Editing a minibinder against a sigma-E factor

Our target was an ECF RNA polymerase sigma-E factor from Planctomycetota, one of the proteins that guide bacterial RNA polymerase to promoters. Every structure and binding outcome we will discuss came from computer prediction, with nothing tested at the bench.

The target sequence: MKSFETSTAVLVVRCQLGETDAWELLVQRWHPRLARFVVNMIVDRANADDVMQTAWLRIVRSLNRLRAPERFEAWAFRVARLSVMDHLRRQYREPVSEAFAESEQGSPSAEREAERIEIEDLVRVGLDELHATEREVIVLHYLEQLNVAEVAMVCNVPPGTVKSRLFRARATLRQKLTEKESNNDESK

The starting binder, 68 residues long: MSKKEELIEEFEELRERQKENLEKYLEDVKNLPGDEALTPEQRVTDLKIDIYFFVYNFREFVRELEKL

In silico complex, binder last:
């Protein structure tokens, strides 16, 4: 058993019993992971905070319905996913075909950032090119390291659907990476 | 246990899960039918993609560590 702190399952039970200190620990542990999922699903970072607030309100109101505390991880990502999907539906307009253009947000330390490896940009641009259902399985599986069965529970789809979505998403990412390398012609 | 030590252990667990997830993916790809099999160039690109996700996660971990 993990020894450094109280396990998530124990924190969940303590939260279900109404212990305020357990809620602080649960939020401290889980907010960074849930926020990362939300930020990678929503292009507009300003709205990510609102989605996270909604997700936490739902978690707080619904935690007593979680019958298996050891399943908190998948359950919490499912709640965050629902909040993301509600947000995306409300933003429904003509397709945002220029979503890649929003990445011109100014960097605080532009000179240092200009030297930085472009890996974060490759991941972010690649994720933005995916349909939402492909993006969510990639983020859950490769960034949050949920296995196929866990992703299936979060997304409420069969594991075979998760596998096919991962396969298609990777094919899209391969194509985009190949196109970027051809355009850059970086021979160093 | 300190917050820093807690983050390190969380990242170590993430790496172990990543290893398991990668092993299962490679087994699935190995079993693809011939017309769905990846070309050598596609396999190299897949390896780059896996490395990019790992580096992305590692840099997020470093950023969180630096806030402490």
């Amino acid at each position: 058993m993990k020894s450094f702190e109280t396990s998530t399952a124990v924190l969940v039970v303590r939260c279900q019993l109404g212990e305020t200190d357990a809620w602080e620990l649960l939020v401290q542990r889980w907010h960074p992971r849930l926020a990362r999922f939300v930020v990678n699903m929503i292009v507009d970072r300003a709205n990510a905070d609102d989605v996270m607030q909604t997700a936490w309100l739902r978690i707080v109101r619904s935690l007593n319905r979680l019958r298996a505390p050891e399943r908190f991880e998948a359950w919490a990502f499912r709640v965050a996913r629902l909040s993301v999907m509600d947000h995306l539906r409300r933003q429904y307009r003509e397709p945002v075909s220029e979503a890649f253009a929003e990445s011109e947000q100014g960097s605080p330390s532009a000179e240092r950032e200009a030297e930085r490896i472009e890996i974060e940009d490759l991941v972010r641009v690649g994720l933005d090119e995916l349909h939402a259902t492909e993006r969510e399985v990639i983020v859950l599986h490769y960034l949050e390291q949920l296995n196929v069965a866990e992703v299936a529970m979060v997304c409420n789809v069969p594991p075979g659907t998760v596998k096919s979505r991962l396969f298609r998403a990777r094919a899209t990412l391969r194509q985009k990476l190949t196109e970027k390398e051809s355009n850059n012609d970086e021979s160093k | 246990m300190s917050k820093k030590e807690e983050l390190i252990e969380e990242f170590e667990e993430l790496r172990e899960r990543q290893k398991e997830n990668l092993e299962k993916y490679l087994e699935d790809v190995k079993n693809l039918p011939g017309d769905e099999a990846l070309t050598p160039e596609q396999r190299v690109t897949d390896l780059k993609i896996d490395i990019y996700f790992f580096v992305y996660n590692f840099r997020e971990f470093v950023r969180e560590l630096e806030k402490l």

The site was mostly helical. On the target, it included a hydrophobic patch around V123, L143 and L173, a loop containing Q145, and a stretch bearing F167, R170 and R174. The binder met it with two helices joined by a loop. Each step edited the running best and was compared with it.

Step 1. We begin with Q to N at position 18 and Q to R at position 42. These glutamines had rested against the target's Q145 and R174, respectively. The variant was a much poorer predicted binder, and no reliable pose emerged. An arginine facing R174 might be repelled, but the edits came together, so neither could be singled out.

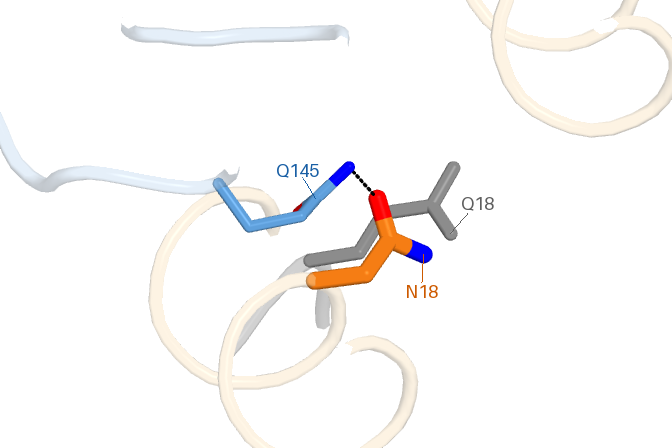
Q to N at position 18 near Q145, with the old side chain gray, the new one orange and target residues blue, as in all close-ups. The close-ups each come from a single predicted structure, whose polar contacts are dashed; the text follows the consensus of the predictions, so the two can differ.

Step 2. Next came Y to N at position 56, in the second helix. The tyrosine had hydrogen-bonded to the target's N40 and lain against E120, V123 and L143. This was a better predicted binder and became the running best. Asparagine kept only L143, while the binder's Y25 gained contacts with F167 and R174. Perhaps the smaller side chain let the helices settle more comfortably.

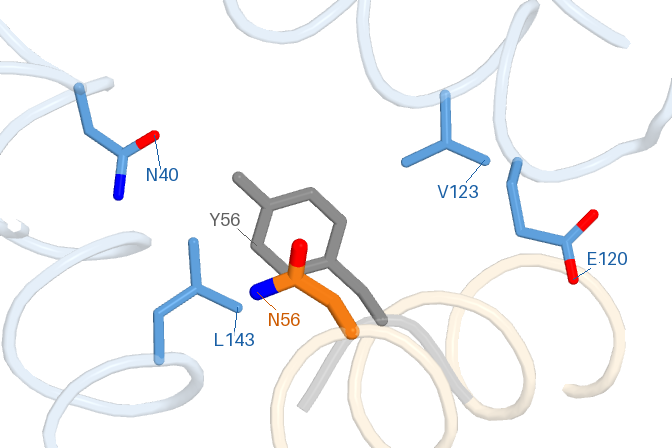
Y to N at position 56, with the target's N40, E120, V123 and L143.

Step 3. Next door, the edit was N to I at position 57, where asparagine had hydrogen-bonded to the backbone of the target's Y142. Again we had a better predicted binder, and it was carried forward. Isoleucine only grazed Q145, so the contacts explained little, though a nonpolar side chain may suit the edge of the hydrophobic patch.

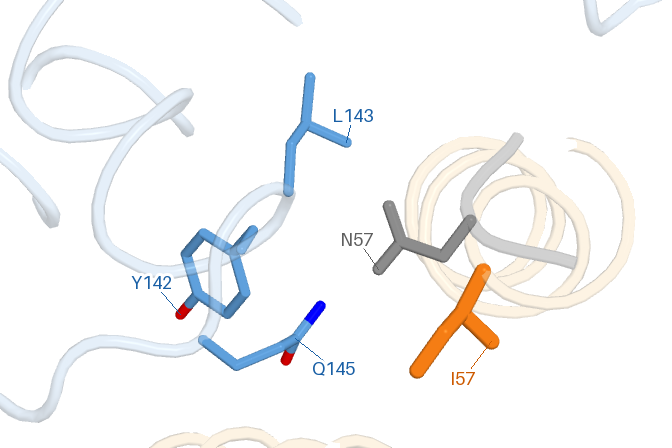
N to I at position 57, with the target's Y142, L143 and Q145.

Step 4. In the first helix came E to K at position 9, whose glutamate had just brushed the target's K2. The result was about as good a predicted binder, and the running best stayed. Lysine formed a salt bridge with the target's E5, but such peripheral pairs, probably exposed to water, often add little.

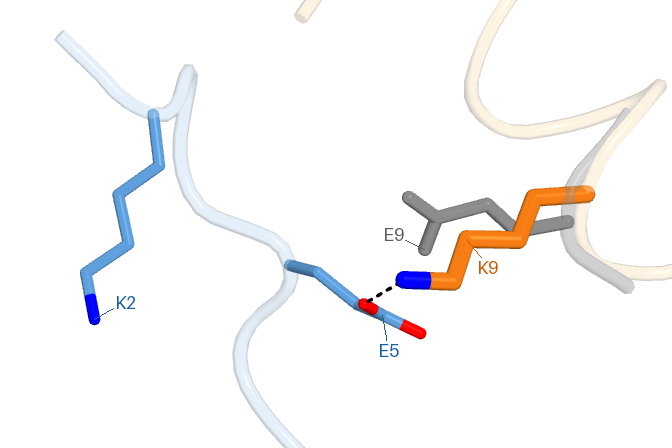
E to K at position 9, with the target's K2 and E5.

Step 5. Now consider D to N at position 46, in the second helix. The aspartate had formed salt bridges with the target's R170 and R174. This made a far poorer predicted binder, without a dependable pose. Asparagine is nearly the same shape but neutral, which suggests that the negative charge mattered.

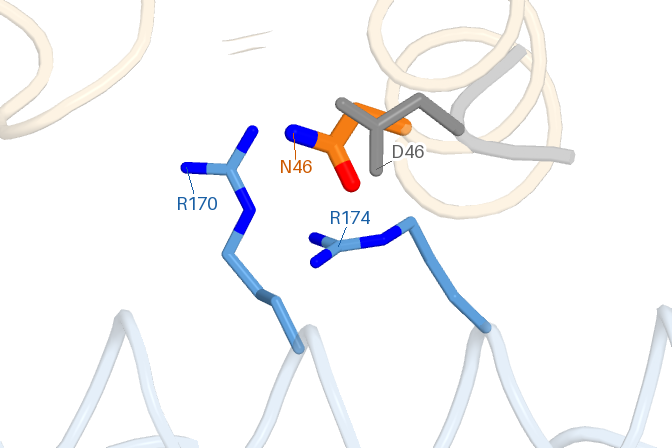
D to N at position 46, with the target's R170 and R174.

Step 6. The edit was R to D at position 17, in the first helix. Arginine had paired with the target's E73 and E150, lain along Q145 and hydrogen-bonded to its backbone, despite the positive R33 nearby. The variant was a much poorer predicted binder and could not be placed with confidence. Aspartate presumably lacked the reach and brought the wrong charge for those glutamates.

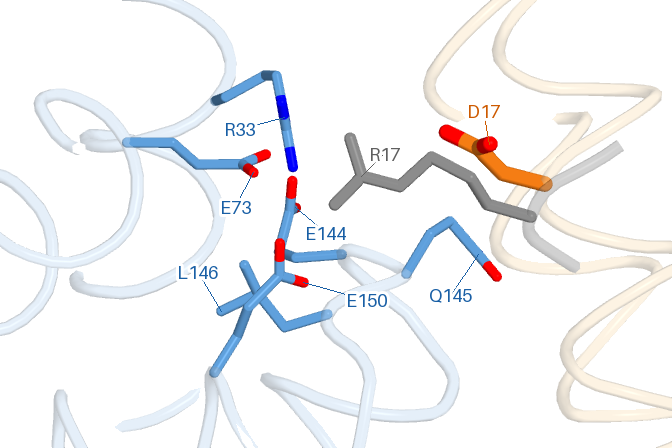
R to D at position 17, overlaid on the earlier pose, with the target's R33, E73, Q145 and E150.

Step 7. One turn away came L to Y at position 14, where leucine had leaned on the target's Q145. Here was a far poorer predicted binder. Yet tyrosine touched both L143 and Q145, hydrogen-bonding to the former's backbone and to the latter. These gains did not explain the outcome, although the ring may have been too bulky.

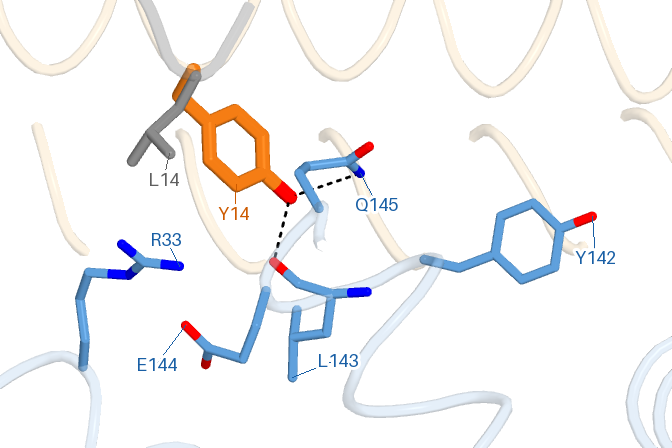
L to Y at position 14, with the target's L143 and Q145.

Step 8. This step combined E to Q at position 13 with D to R at position 46. E13 had no lasting target contact, whereas D46 paired with the target's R170 and R174. The combination was a much poorer predicted binder, with no trustworthy pose. Given step 5, position 46 was the likelier cause, since it again lost its negative charge and now set arginine against arginines.

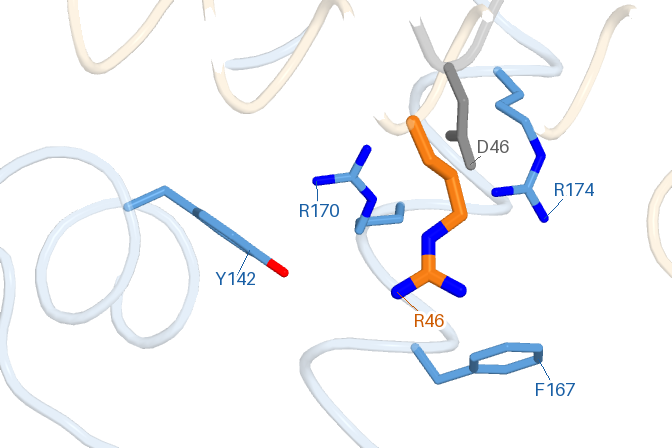
D to R at position 46, overlaid on the earlier pose, with the target's R170 and R174.

Step 9. Then came E to D at position 13 alone, shortening a side chain with no regular partner on the target. It was neither a better nor a poorer predicted binder, and was not kept. Aspartate found no partner either, so there was probably little to gain or lose.

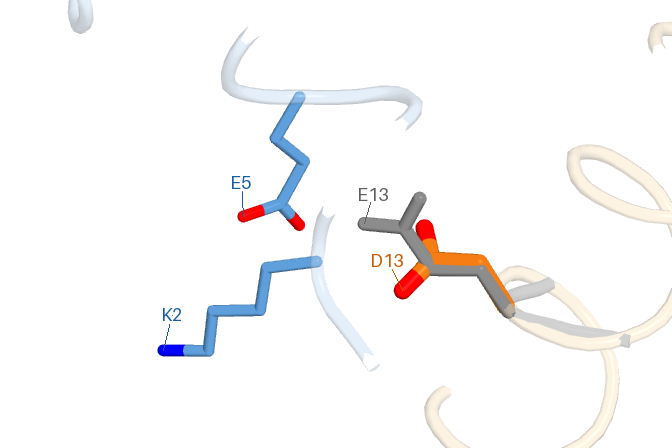
E to D at position 13, with the target's K2 and E5.

Step 10. In the binder's loop, the edit was L to D at position 32, where leucine had sat against the target's F167. A poorer predicted binder resulted. Aspartate made no stable contact, and the binder's Y25 lost its hold on R170. A small charged group was probably an unsuitable neighbor for the phenyl ring.

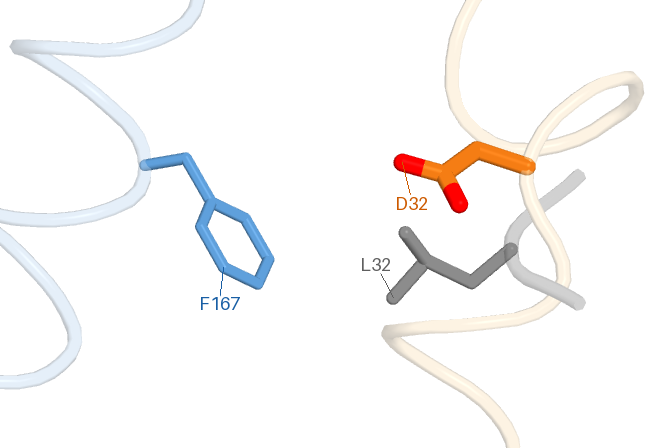
L to D at position 32, with the target's F167.

Step 11. Back in the second helix came I to V at position 51, which had no consistent target contact. This was a comparable predicted binder, leaving the running best in place. Valine also stayed clear of the target, and the binder apparently tolerated the small trim.

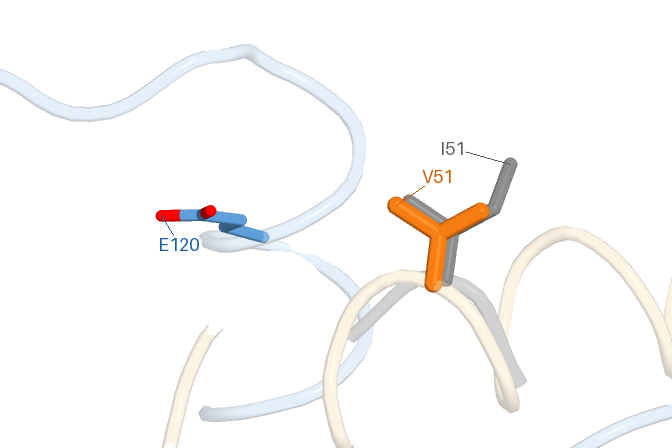
I to V at position 51, with the target's E120.

Step 12. Here we had E to Y at position 13 and T to D at position 45. E13 had been unengaged, while T45 rested on the target's R174 and L177. The pair gave a better predicted binder, our new running best. The pose shifted, and tyrosine lay against the target's F4 and E5, hydrogen-bonding to E5 and E73. D45 kept threonine's contacts but sat near the like-charged E181. The ring may have extended the interface, and the aspartate may have suited R174, but their contributions could not be separated.

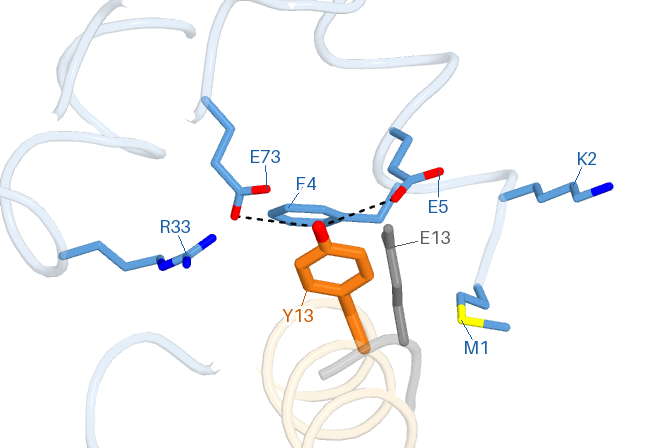
E to Y at position 13, with the target's F4, E5, R33 and E73.

Step 13. In the loop came L to W at position 38, whose leucine had only skimmed the target's F167 and R174. The variant was a far poorer predicted binder. Tryptophan did settle against F167, so the contacts offered no clear explanation. Leucine may have been supporting the loop's own shape.

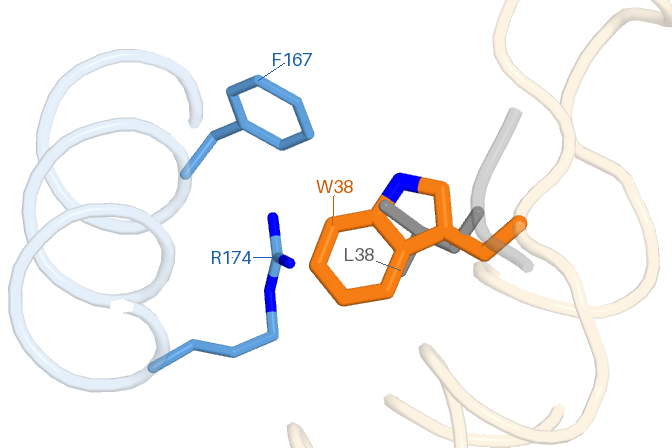
L to W at position 38, with the target's F167 and R174.

Step 14. Late in the first helix, the edit was D to P at position 28, where aspartate lightly touched the target's K163. This produced a much poorer predicted binder. Proline had no persistent target contact, and the binder's N21 lost its hydrogen bond to the L146 backbone. Lacking a backbone NH, proline probably disturbed the helix.

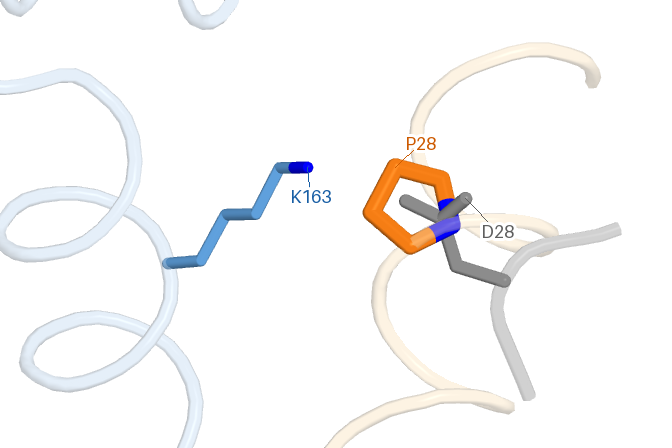
D to P at position 28, with the target's K163.

Step 15. This step paired N to V at position 21 with Q to E at position 42. N21 had touched the target's H141 and hydrogen-bonded to Q145 and the backbone of Q145 and L146, while Q42 lay against R174. The design was a far poorer predicted binder, its pose uncertain. Valine's side chain cannot form hydrogen bonds, making it a plausible cause, though neither edit was isolated.

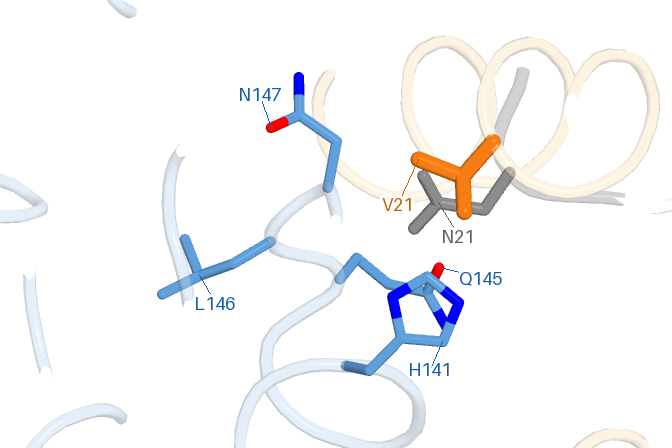
N to V at position 21, overlaid on the earlier pose, with the target's H141, Q145 and L146.

Step 16. Next were Y to N at position 13 and E to V at position 36. Y13 had engaged the target's F4, E5 and E73, and E36, in the loop, had touched F167. Together they made a poorer predicted binder. Neither replacement held a contact, and the pose moved. That fitted a useful role for tyrosine, but losing E36 could also have mattered.

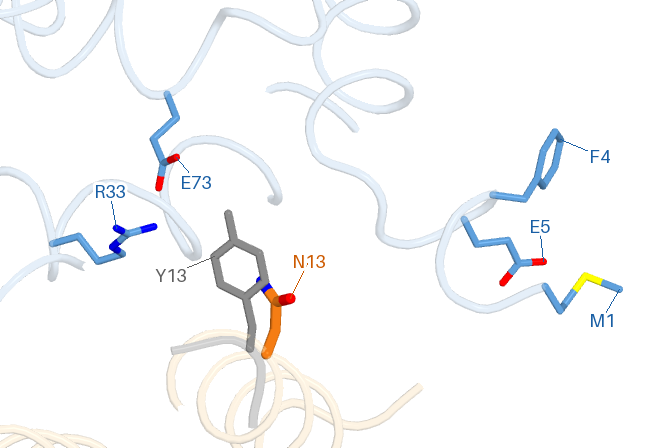
Y to N at position 13, with the target's F4, E5 and E73.

Step 17. Then came L to F at position 38, again replacing the leucine that grazed the target's F167 and R174. It was a much poorer predicted binder. Like tryptophan, phenylalanine lay against F167, suggesting that an aromatic contact could not make up for leucine's fit.

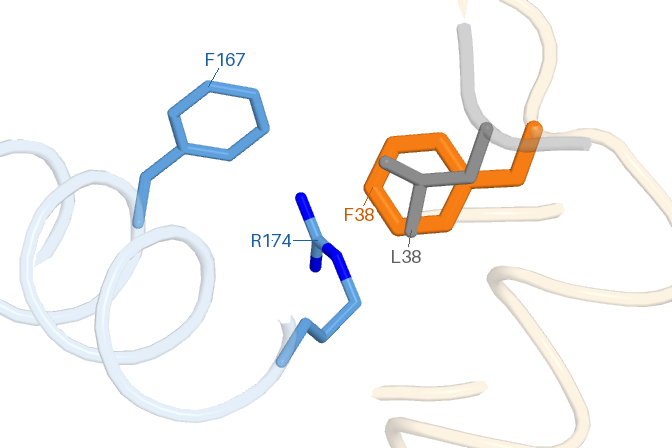
L to F at position 38, with the target's F167 and R174.

Step 18. The same lightly touching leucine was edited once more, L to D at position 38. This was a poorer predicted binder, though by less than with the aromatics. Aspartate made no sustained target contact. With both larger and smaller replacements faring badly, the loop probably depended on a medium-sized nonpolar side chain.

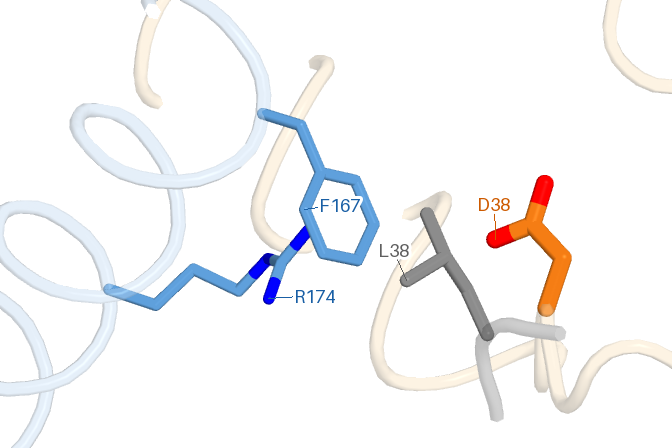
L to D at position 38, with the target's F167 and R174.

The overall best came from step 12, carrying Y to N at position 56, N to I at position 57, E to Y at position 13 and T to D at position 45. It was a far better predicted binder than the start, with a confidently modelled interface.

Its sequence: MSKKEELIEEFEYLRERQKENLEKYLEDVKNLPGDEALTPEQRVDDLKIDIYFFVNIFREFVRELEKL

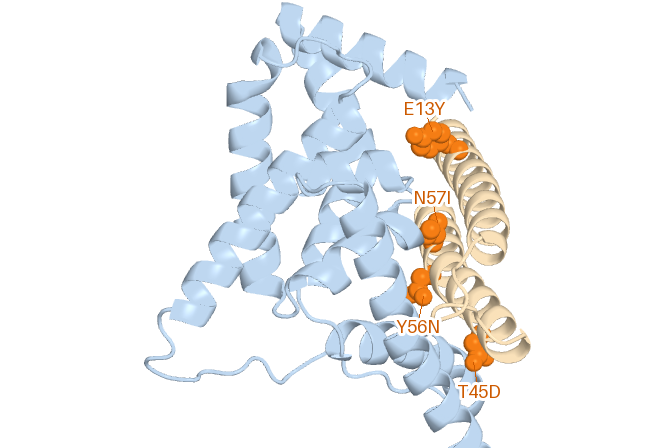
The final complex, with the target pale blue, the binder pale orange and side chains that differ from the start as orange spheres.

So what did this target want? Above all, the predictions favored complementary charges: arginine at binder position 17 for the target's E73 and E150, and aspartate at 46 for R170 and R174. Around the target's Q145, they favored leucine at 14 and, less certainly, a hydrogen-bonding asparagine at 21. Tyrosine at 13, reaching F4, E5 and E73, was favored in company with aspartate at 45.

The binder's I49, Y52 and F53 covered the hydrophobic patch in the model, though they were never edited. Beside them, the predictions preferred asparagine to tyrosine at 56 and isoleucine to asparagine at 57, and in the loop they favored leucines at 32 and 38. They argued against removing the charge at 46, reversing it at 17, putting proline at 28, or adding aromatic bulk at 14 or 38, even when that bulk made new contacts.